# Substitutions in a minibinder against ubiquitin-conjugating enzyme E2 6

Target, ubiquitin-conjugating enzyme E2 6 from Saccharomycetales: MATKQAHKRLTKEYKLMVENPPPYILARPNEDNILEWHYIITGPADTPYKGGQYHGTLTFPSDYPYKPPAIRMITPNGRFKPNTRLKLSMSDYHPDTWNPGWSVSTILNGLLSFMTSDEATTGSITTSDHQKKTLARNSISYNTFQNVRFKLIFPEVVQENVETLEKRKLDELPETGG

Starting design, a 69-residue minibinder: MLSRAELVALASRLERLSQNAGERQQRRRDDDDDDDDEDDARGVIRSAFSQMGRIQTALWRMRRRQQQQ

In silico complex, binder last:
């Protein structure tokens, strides 16, 4: 159960994410649990994650903003072990460095910045750029067909993903051959 | 279709609606009177968050269309 402060702060954060999202990032709470947030990070063009669709969660403590959230990425990505708590300066591993003034936007920008760096931490993995690029291409299919929670939180993105995947099938058909 | 300004204004109204419902939910708990009013406040919050998600999607689609021009 969210405290009064957590409800007030996270409701404000939701409006801010709707109105002024950071680039590459969507985030919203589960409508039935304001402490359970879901994000989509789109992989930046100058990285091996280019065009990848990376779904994950922020799990806020009931006394947010006084304590930081747990941070996970669900979509296979080659950078973080899926569905595993990440040891980041803005995550629940580091209450001593947590700043209660940090917004959801700040947290997710920090996550994206860490993702594109080479720095290791608890929850990170090492893979080749080729593996990351393959996972980026496959991420849309993963989120659409294998990621049950993604469809519940982002049904309109699933709808767009189906269209994207259909266009990919058409573009991969041989023009000659017949 | 609603403009960007109209969608932002609606999101602000939904945020205020959710804040007010959350305060009613906390007052009900303090008064130790439980069932129907707590469920009503939770329902208001759920509906507000669902509508805010739809606004978020509309604004996201507008942004993507501008970037593709």
């Amino acid at each position: 159960m969210a405290t009064k402060q957590a409800h007030k702060r996270l409701t404000k954060e939701y409006k801010l994410m709707v109105e002024n999202p950071p680039p590459y990032i969507l985030a919203r709470p589960n409508e039935d649990n304001i402490l359970e947030w879901h994000y989509i990070i789109t992989g930046p063009a100058d990285t091996p994650y280019k065009g990848g669709q990376y779904h994950g969660t922020l799990t806020f403590p009931s006394d947010y903003p006084y304590k930081p959230p747990a941070i996970r990425m669900i979509t296979p990505n080659g950078r973080f072990k899926p569905n595993t708590r990440l040891k980041l300066s803005m995550s629940d591993y580091h209450p001593d460095t947590w700043n209660p003034g940090w917004s959801v936007s700040t947290i997710l920008n920090g996550l994206l910045s860490f993702m594109t760096s080479d720095e290791a931490t608890t929850g990170s993995i090492t893979t080749s750029d080729h593996q990351k690029k393959t996972l980026a291409r496959n991420s849309i299919s993963y989120n659409t067909f294998q990621n049950v929670r993604f469809k519940l939180i982002f049904p309109e993105v699933v709808q767009e993903n189906v269209e994207t995947l259909e266009k990919r099938k058409l573009d991969e058909l041989p023009e000659t051959g017949g | 279709m609603l403009s960007r300004a109209e969608l932002v204004a609606l999101a602000s109204r939904l945020e205020r609606l959710s804040q007010n419902a959350g305060e009613r939910q906390q007052r009900r708990r303090d008064d130790d009177d439980d069932d129907d009013d707590e469920d009503d406040a939770r329902g208001v919050i759920r509906s507000a968050f669902s509508q805010m998600g739809r606004i978020q999607t509309a604004l996201w689609r507008m942004r993507r269309r501008q970037q593709q021009q």

The site comprised the target's N-terminal helix (K4 to E19), the stretch from P21 to I34, and a later helix bearing E156, V157 and E160. Binder helix 1 lay along the N-terminal helix, while helix 2 reached across all three regions. All structures and binding effects were computed rather than measured.

## 1. E15L+W60Y

For binding to the target, E15L+W60Y was predicted to be very harmful. In helix 1, L15 kept target T11 and K15 but lost K12, and binder S18 and Q19 lost their hydrogen bonds. In helix 2, W60 had rested on target V157 and E160, whereas the smaller tyrosine only grazed E160. Removing a negative charge beside lysines and shrinking the ring may both have contributed.

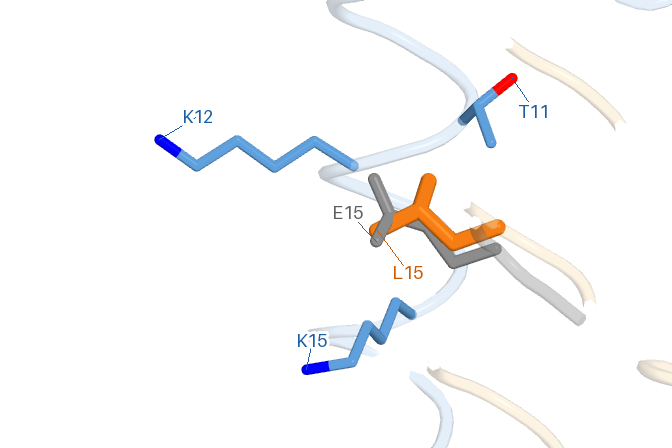
E15L beside target T11, K12 and K15, with the old side chain gray, the new one orange and target residues blue. Each close-up shows one of several predicted models, with close polar atoms joined by dashes; a bond that most other predictions lack is treated as absent in the text.

## 2. S12P+L59M

S12P+L59M appeared to hurt predicted binding badly. Binder S12 had skimmed target K15, and L59 had leaned on target V18. The variant could not be placed reliably. Proline lacks a backbone NH and may have disrupted helix 1, although its effect was not isolated.

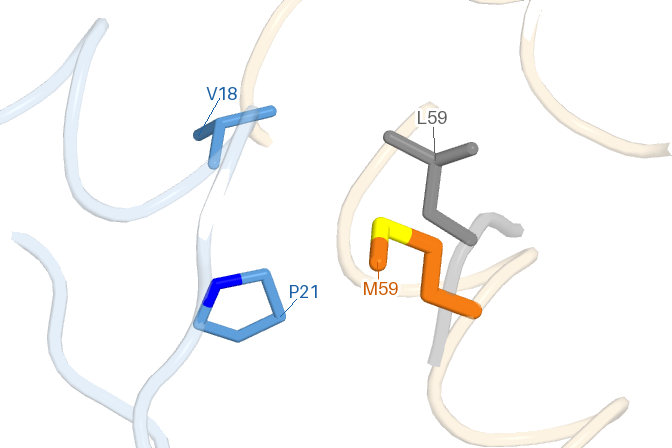
L59M near target V18 and P21.

## 3. G22A+L59Y

The G22A+L59Y variant was predicted to engage the target far less strongly than the best design so far, still the starting design. Its position was uncertain. Alanine added a methyl group where binder G22 approached target H7, and tyrosine put a large ring where leucine had met target V18. Crowding at either spot was possible.

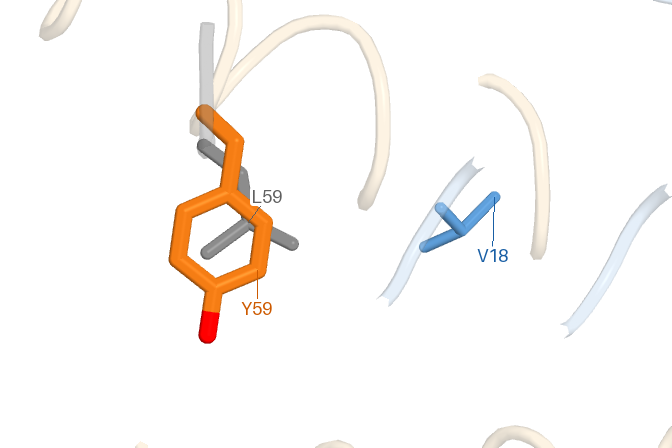
L59Y near target V18.

## 4. S12T+E15L+S18V+Q19W

S12T+E15L+S18V+Q19W was expected to leave the binder much less able to bind. T12 gained a hydrogen bond to target E19, and binder E23 formed a salt bridge with target K4. However, V18 and W19 of the binder lost the hydrogen bonds their predecessors had made to target H7 and K8, and L15 traded target T11 and K12 for Y14. Helix 2 also lost contacts, suggesting a wider shift in fit.

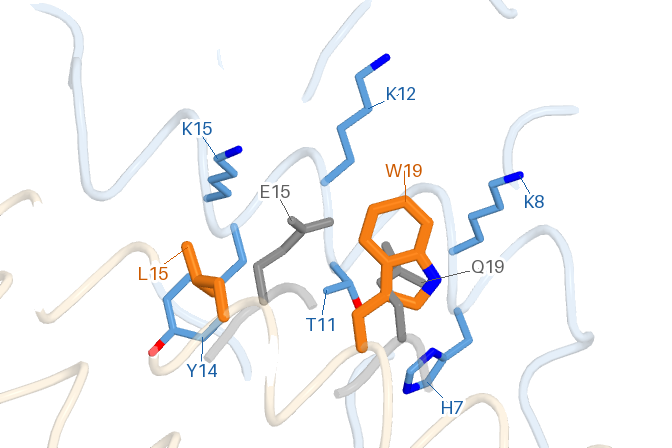
E15L and Q19W with target H7, K8, T11, K12, Y14 and K15.

## 5. Q19W+R46Y+M52V+I55Q

Q19W+R46Y+M52V+I55Q was computed to reduce affinity sharply, and no dependable binding geometry emerged. The substitutions removed the amide that bonded to the backbone of target K8 and the charge that paired with target D32. They also shortened the side chain against target Y14 and K15 and put a polar group beside target V18. Any of these could have mattered.

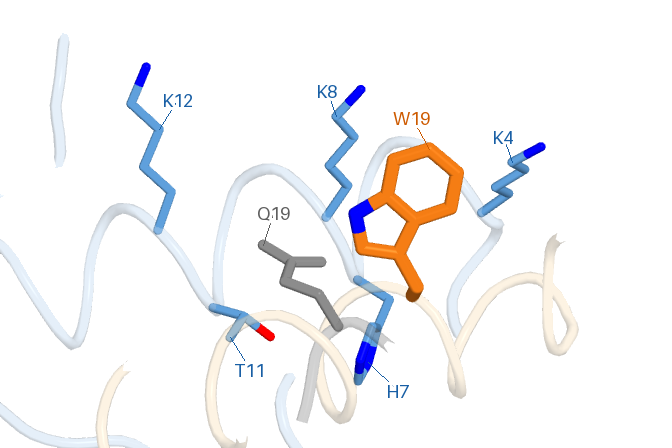
Q19W near target K8 and T11, with the variant laid onto the earlier design's pose.

## 6. I45V+I55L

With I45V+I55L, the binder was predicted to bind far less avidly. Both helix 2 substitutions were conservative, and L55 still met target V18. The shorter V45, however, no longer reached target H7. Binder Q19 also lost its packing against target K8, while R63 gained a hydrogen bond to the backbone of target P21. These modest changes did not fully explain so large a drop.

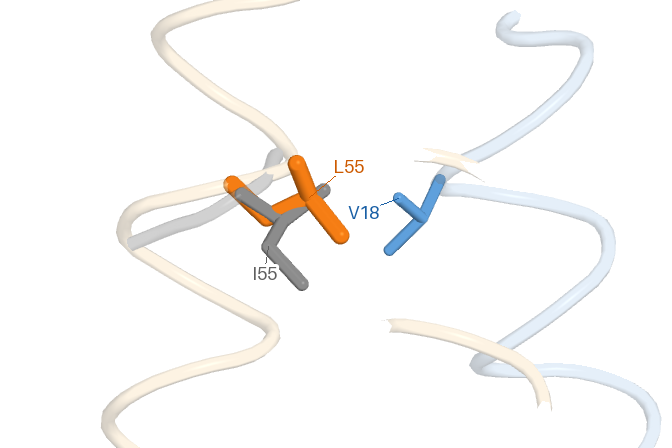
I55L beside target V18.

## 7. F49D+R63K

For binding, F49D+R63K was predicted to be severely detrimental, leaving the binder without a well-defined position. Binder F49 had nestled among target Y14, P29, E31 and I34, and R63 had lain against target P21. Aspartate brought a negative charge to a largely hydrophobic patch bordered by glutamate, making it the likelier cause.

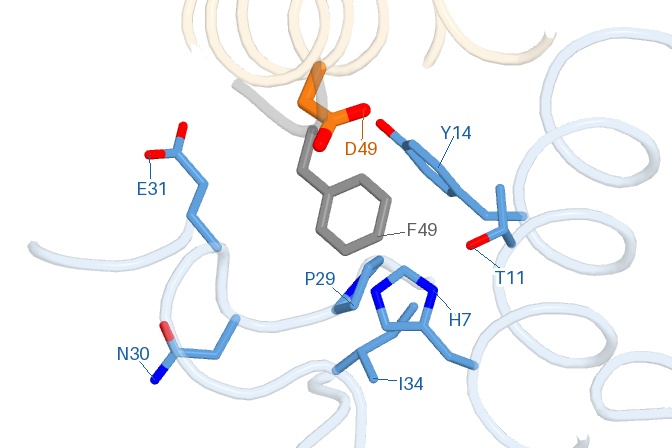
F49D among target Y14, P29, E31 and I34.

## 8. V8L+R29Q+F49P+M52V

V8L+R29Q+F49P+M52V seemed to impair modelled binding greatly, and the complex was not predicted with confidence. Binder V8 had touched target E19, whereas R29, in the binder's loop, had no lasting contact. F49P and M52V both withdrew bulk from target Y14, and proline may also have distorted helix 2.

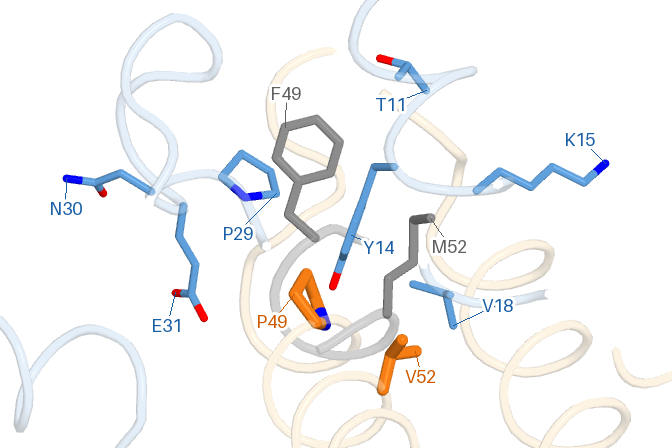
F49P and M52V near target Y14, K15, P29 and E31.

## 9. R4H+A11Q+Q19E+M52Y

The R4H+A11Q+Q19E+M52Y variant was computed to engage the target much more weakly than the best design so far, with no reliable placement. Binder R4 had made no consistent contact. A11Q and M52Y both added bulk near target K15, perhaps crowding it. Q19E removed the side-chain donor for the hydrogen bond to the backbone of target K8.

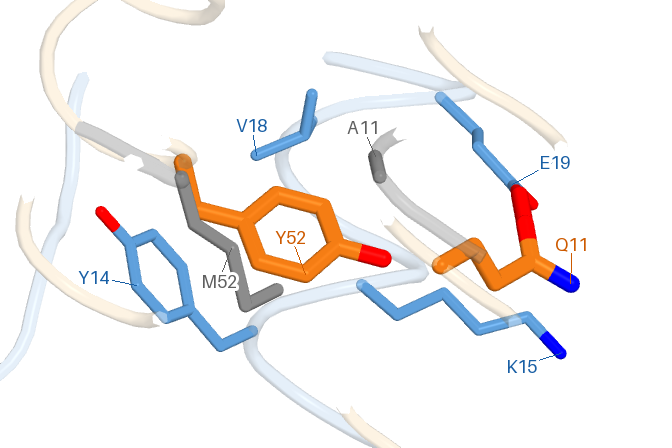
M52Y and A11Q near target Y14, K15, V18 and E19.

## 10. Q26F+S50R

Q26F+S50R was expected to leave the binder better able to bind, and both substitutions were carried forward. In helix 1, Q26 had met only target K4, whereas the phenylalanine ring spread across A2, T3, K4 and H7. In helix 2, S50 had only brushed target E31, but arginine lay against it and formed a salt bridge. Broader packing and charge pairing together probably outweighed the lost hydrogen bond between binder S18 and target H7.

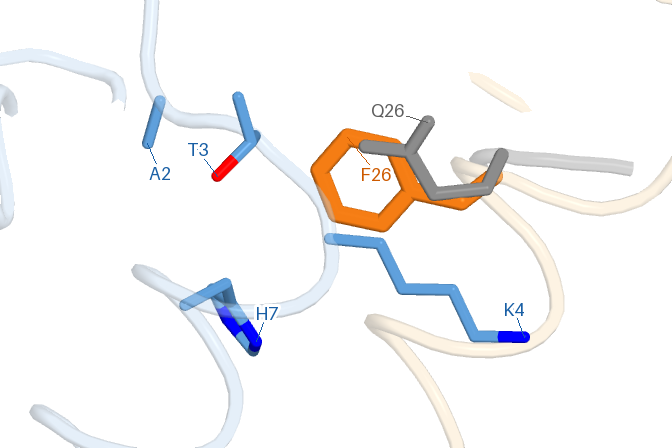
Q26F against target A2, T3, K4 and H7.

## 11. S12Y+E15R+Q19E+M52H

S12Y+E15R+Q19E+M52H was predicted to be strongly affinity-reducing, and its binding mode was unresolved. E15R placed a positive charge beside target K12 and K15, where repulsion was plausible. The variant also added bulk near target K15, removed the donor to target K8 and put a more polar side chain against target Y14.

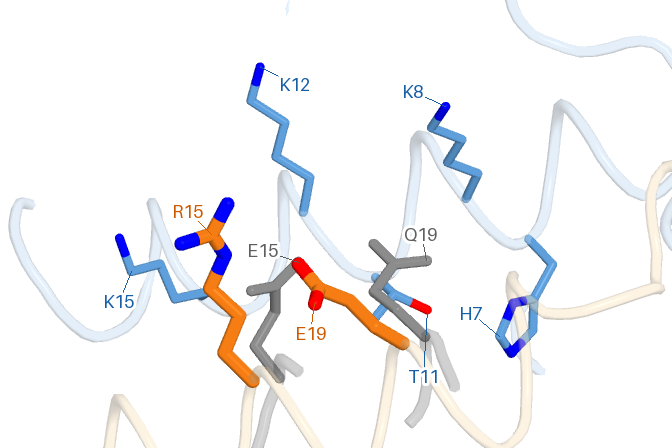
E15R and Q19E near target K8, T11, K12 and K15, with the variant laid onto the earlier design's pose.

## 12. S18A+Q25L+T57M+W60R

With S18A+Q25L+T57M+W60R, the binder was predicted to bind more avidly, and this became the best design so far. Binder W60 had by then settled against target L26. Arginine kept that contact and added a salt bridge to target E160, while binder R61 lost its own bridge to E160 and its hydrogen bond to target E156. M57 stayed against target E156 but gave up threonine's hydrogen bond to target R28.

A18 restored the backbone hydrogen bond to target H7, and binder F49 additionally reached target T11. Binder L25, like Q25, made no persistent contact. Arginine's long aliphatic stem and charged tip plausibly suited a surface offering both leucine and glutamate, but no substitution could be credited alone.

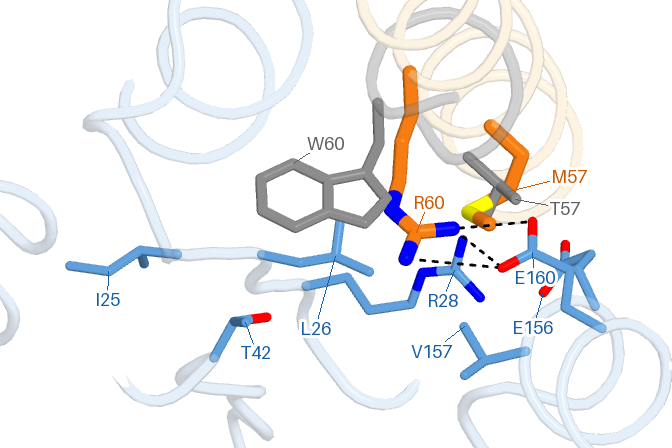
W60R and T57M near target L26, R28, E156 and E160.

## 13. E15L+F26R+R50S+R60W

For binding, E15L+F26R+R50S+R60W was computed to be highly unfavorable. R26 bonded to the backbone of target A2 and stayed against K4, but lost the ring's contacts with T3 and H7. Binder S50 and W60 gave up the salt bridges to target E31 and E160, although binder R61 regained the latter and W60 spread over target P21, Y24, I25 and L26. L15 kept all of glutamate's packing partners. The result was consistent with useful roles for the ring and the charges that were removed.

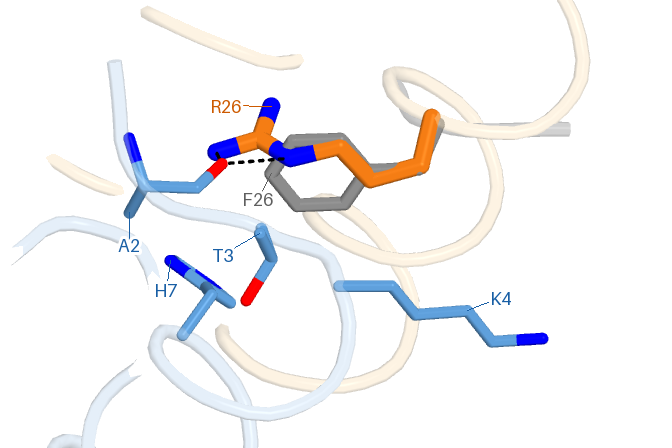
F26R beside target A2, T3, K4 and H7.

## 14. Q19W+F26K+M52F+G53T

Q19W+F26K+M52F+G53T appeared to weaken predicted binding considerably. W19 lost the hydrogen bond to target K8, and K26 only skirted target T3 and K4. F52 kept methionine's contacts. T53 added a side-chain hydrogen bond to target Y14 but lost glycine's backbone bond to target R28. Binder E15 and E23 gained salt bridges to target K15 and K8, respectively, which apparently could not offset the losses.

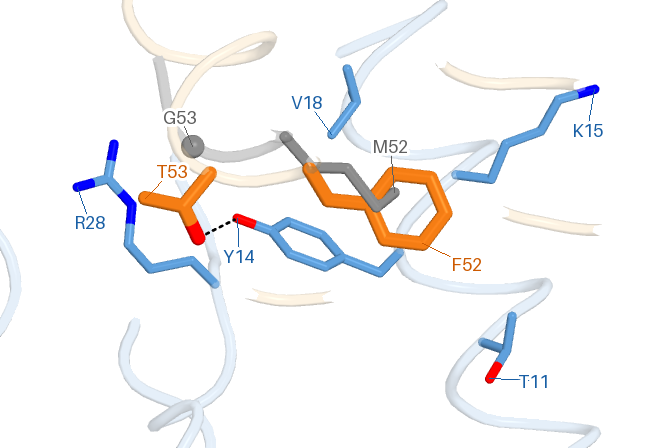
M52F and G53T near target Y14, K15 and R28.

## 15. E15L+A18P

The E15L+A18P variant was predicted to engage the target far less strongly than the best design so far. L15 lost target K12, and P18 touched target T11 instead of bonding to H7. Binder Q19 also came away from target K8, suggesting that proline had disturbed helix 1. E15L could also have contributed, since every variant containing it fared poorly, though it was never tested alone.

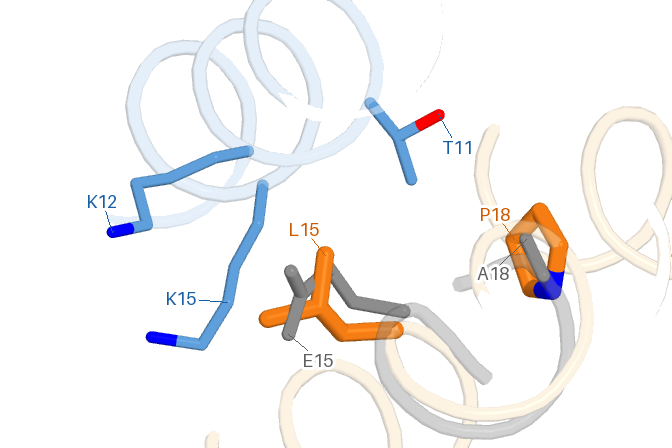
E15L and A18P near target T11, K12 and K15.

## Overall best design

The round 12 design ranked highest, carrying S18A+Q25L+Q26F+S50R+T57M+W60R relative to the start, and its interface was predicted with confidence.

Final sequence: MLSRAELVALASRLERLAQNAGERLFRRRDDDDDDDDEDDARGVIRSAFRQMGRIQMALRRMRRRQQQQ

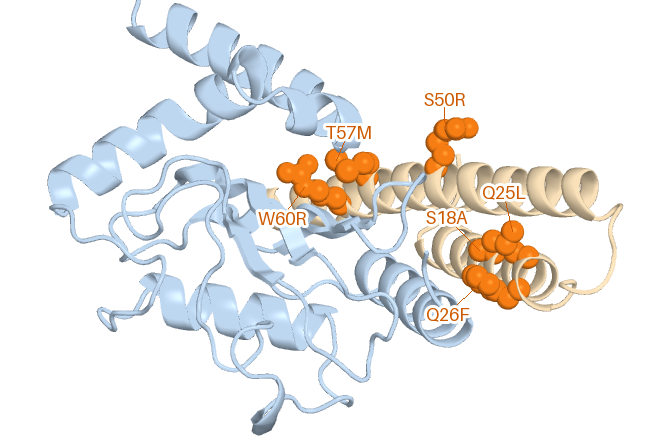
The final complex, with the target pale blue, the binder pale orange and side chains that differ from the start shown as orange spheres.

## What the predictions favor

Because substitutions always came in groups, preferences at single positions remain inferences. On binder helix 1, the predictions favor glutamate at 15 beside target lysines, a small residue at 18, a glutamine donor at 19 for the backbone of target K8, and an aromatic ring at 26 over the target's N-terminus.

On helix 2, they favor a hydrophobic center: I45 against target H7, F49 and M52 around target Y14, and I55 and L59 on target V18. Binder G53 and Q56 supply hydrogen bonds to target R28. Arginines at 46, 50, 60 and 64 complement target D32, E31 and E160.

The predictions disfavor proline within either helix, shortened or polar side chains in the hydrophobic center, loss of glutamate at 15 or glutamine at 19, and positive charge at binder positions 15 and 26, which face target lysines.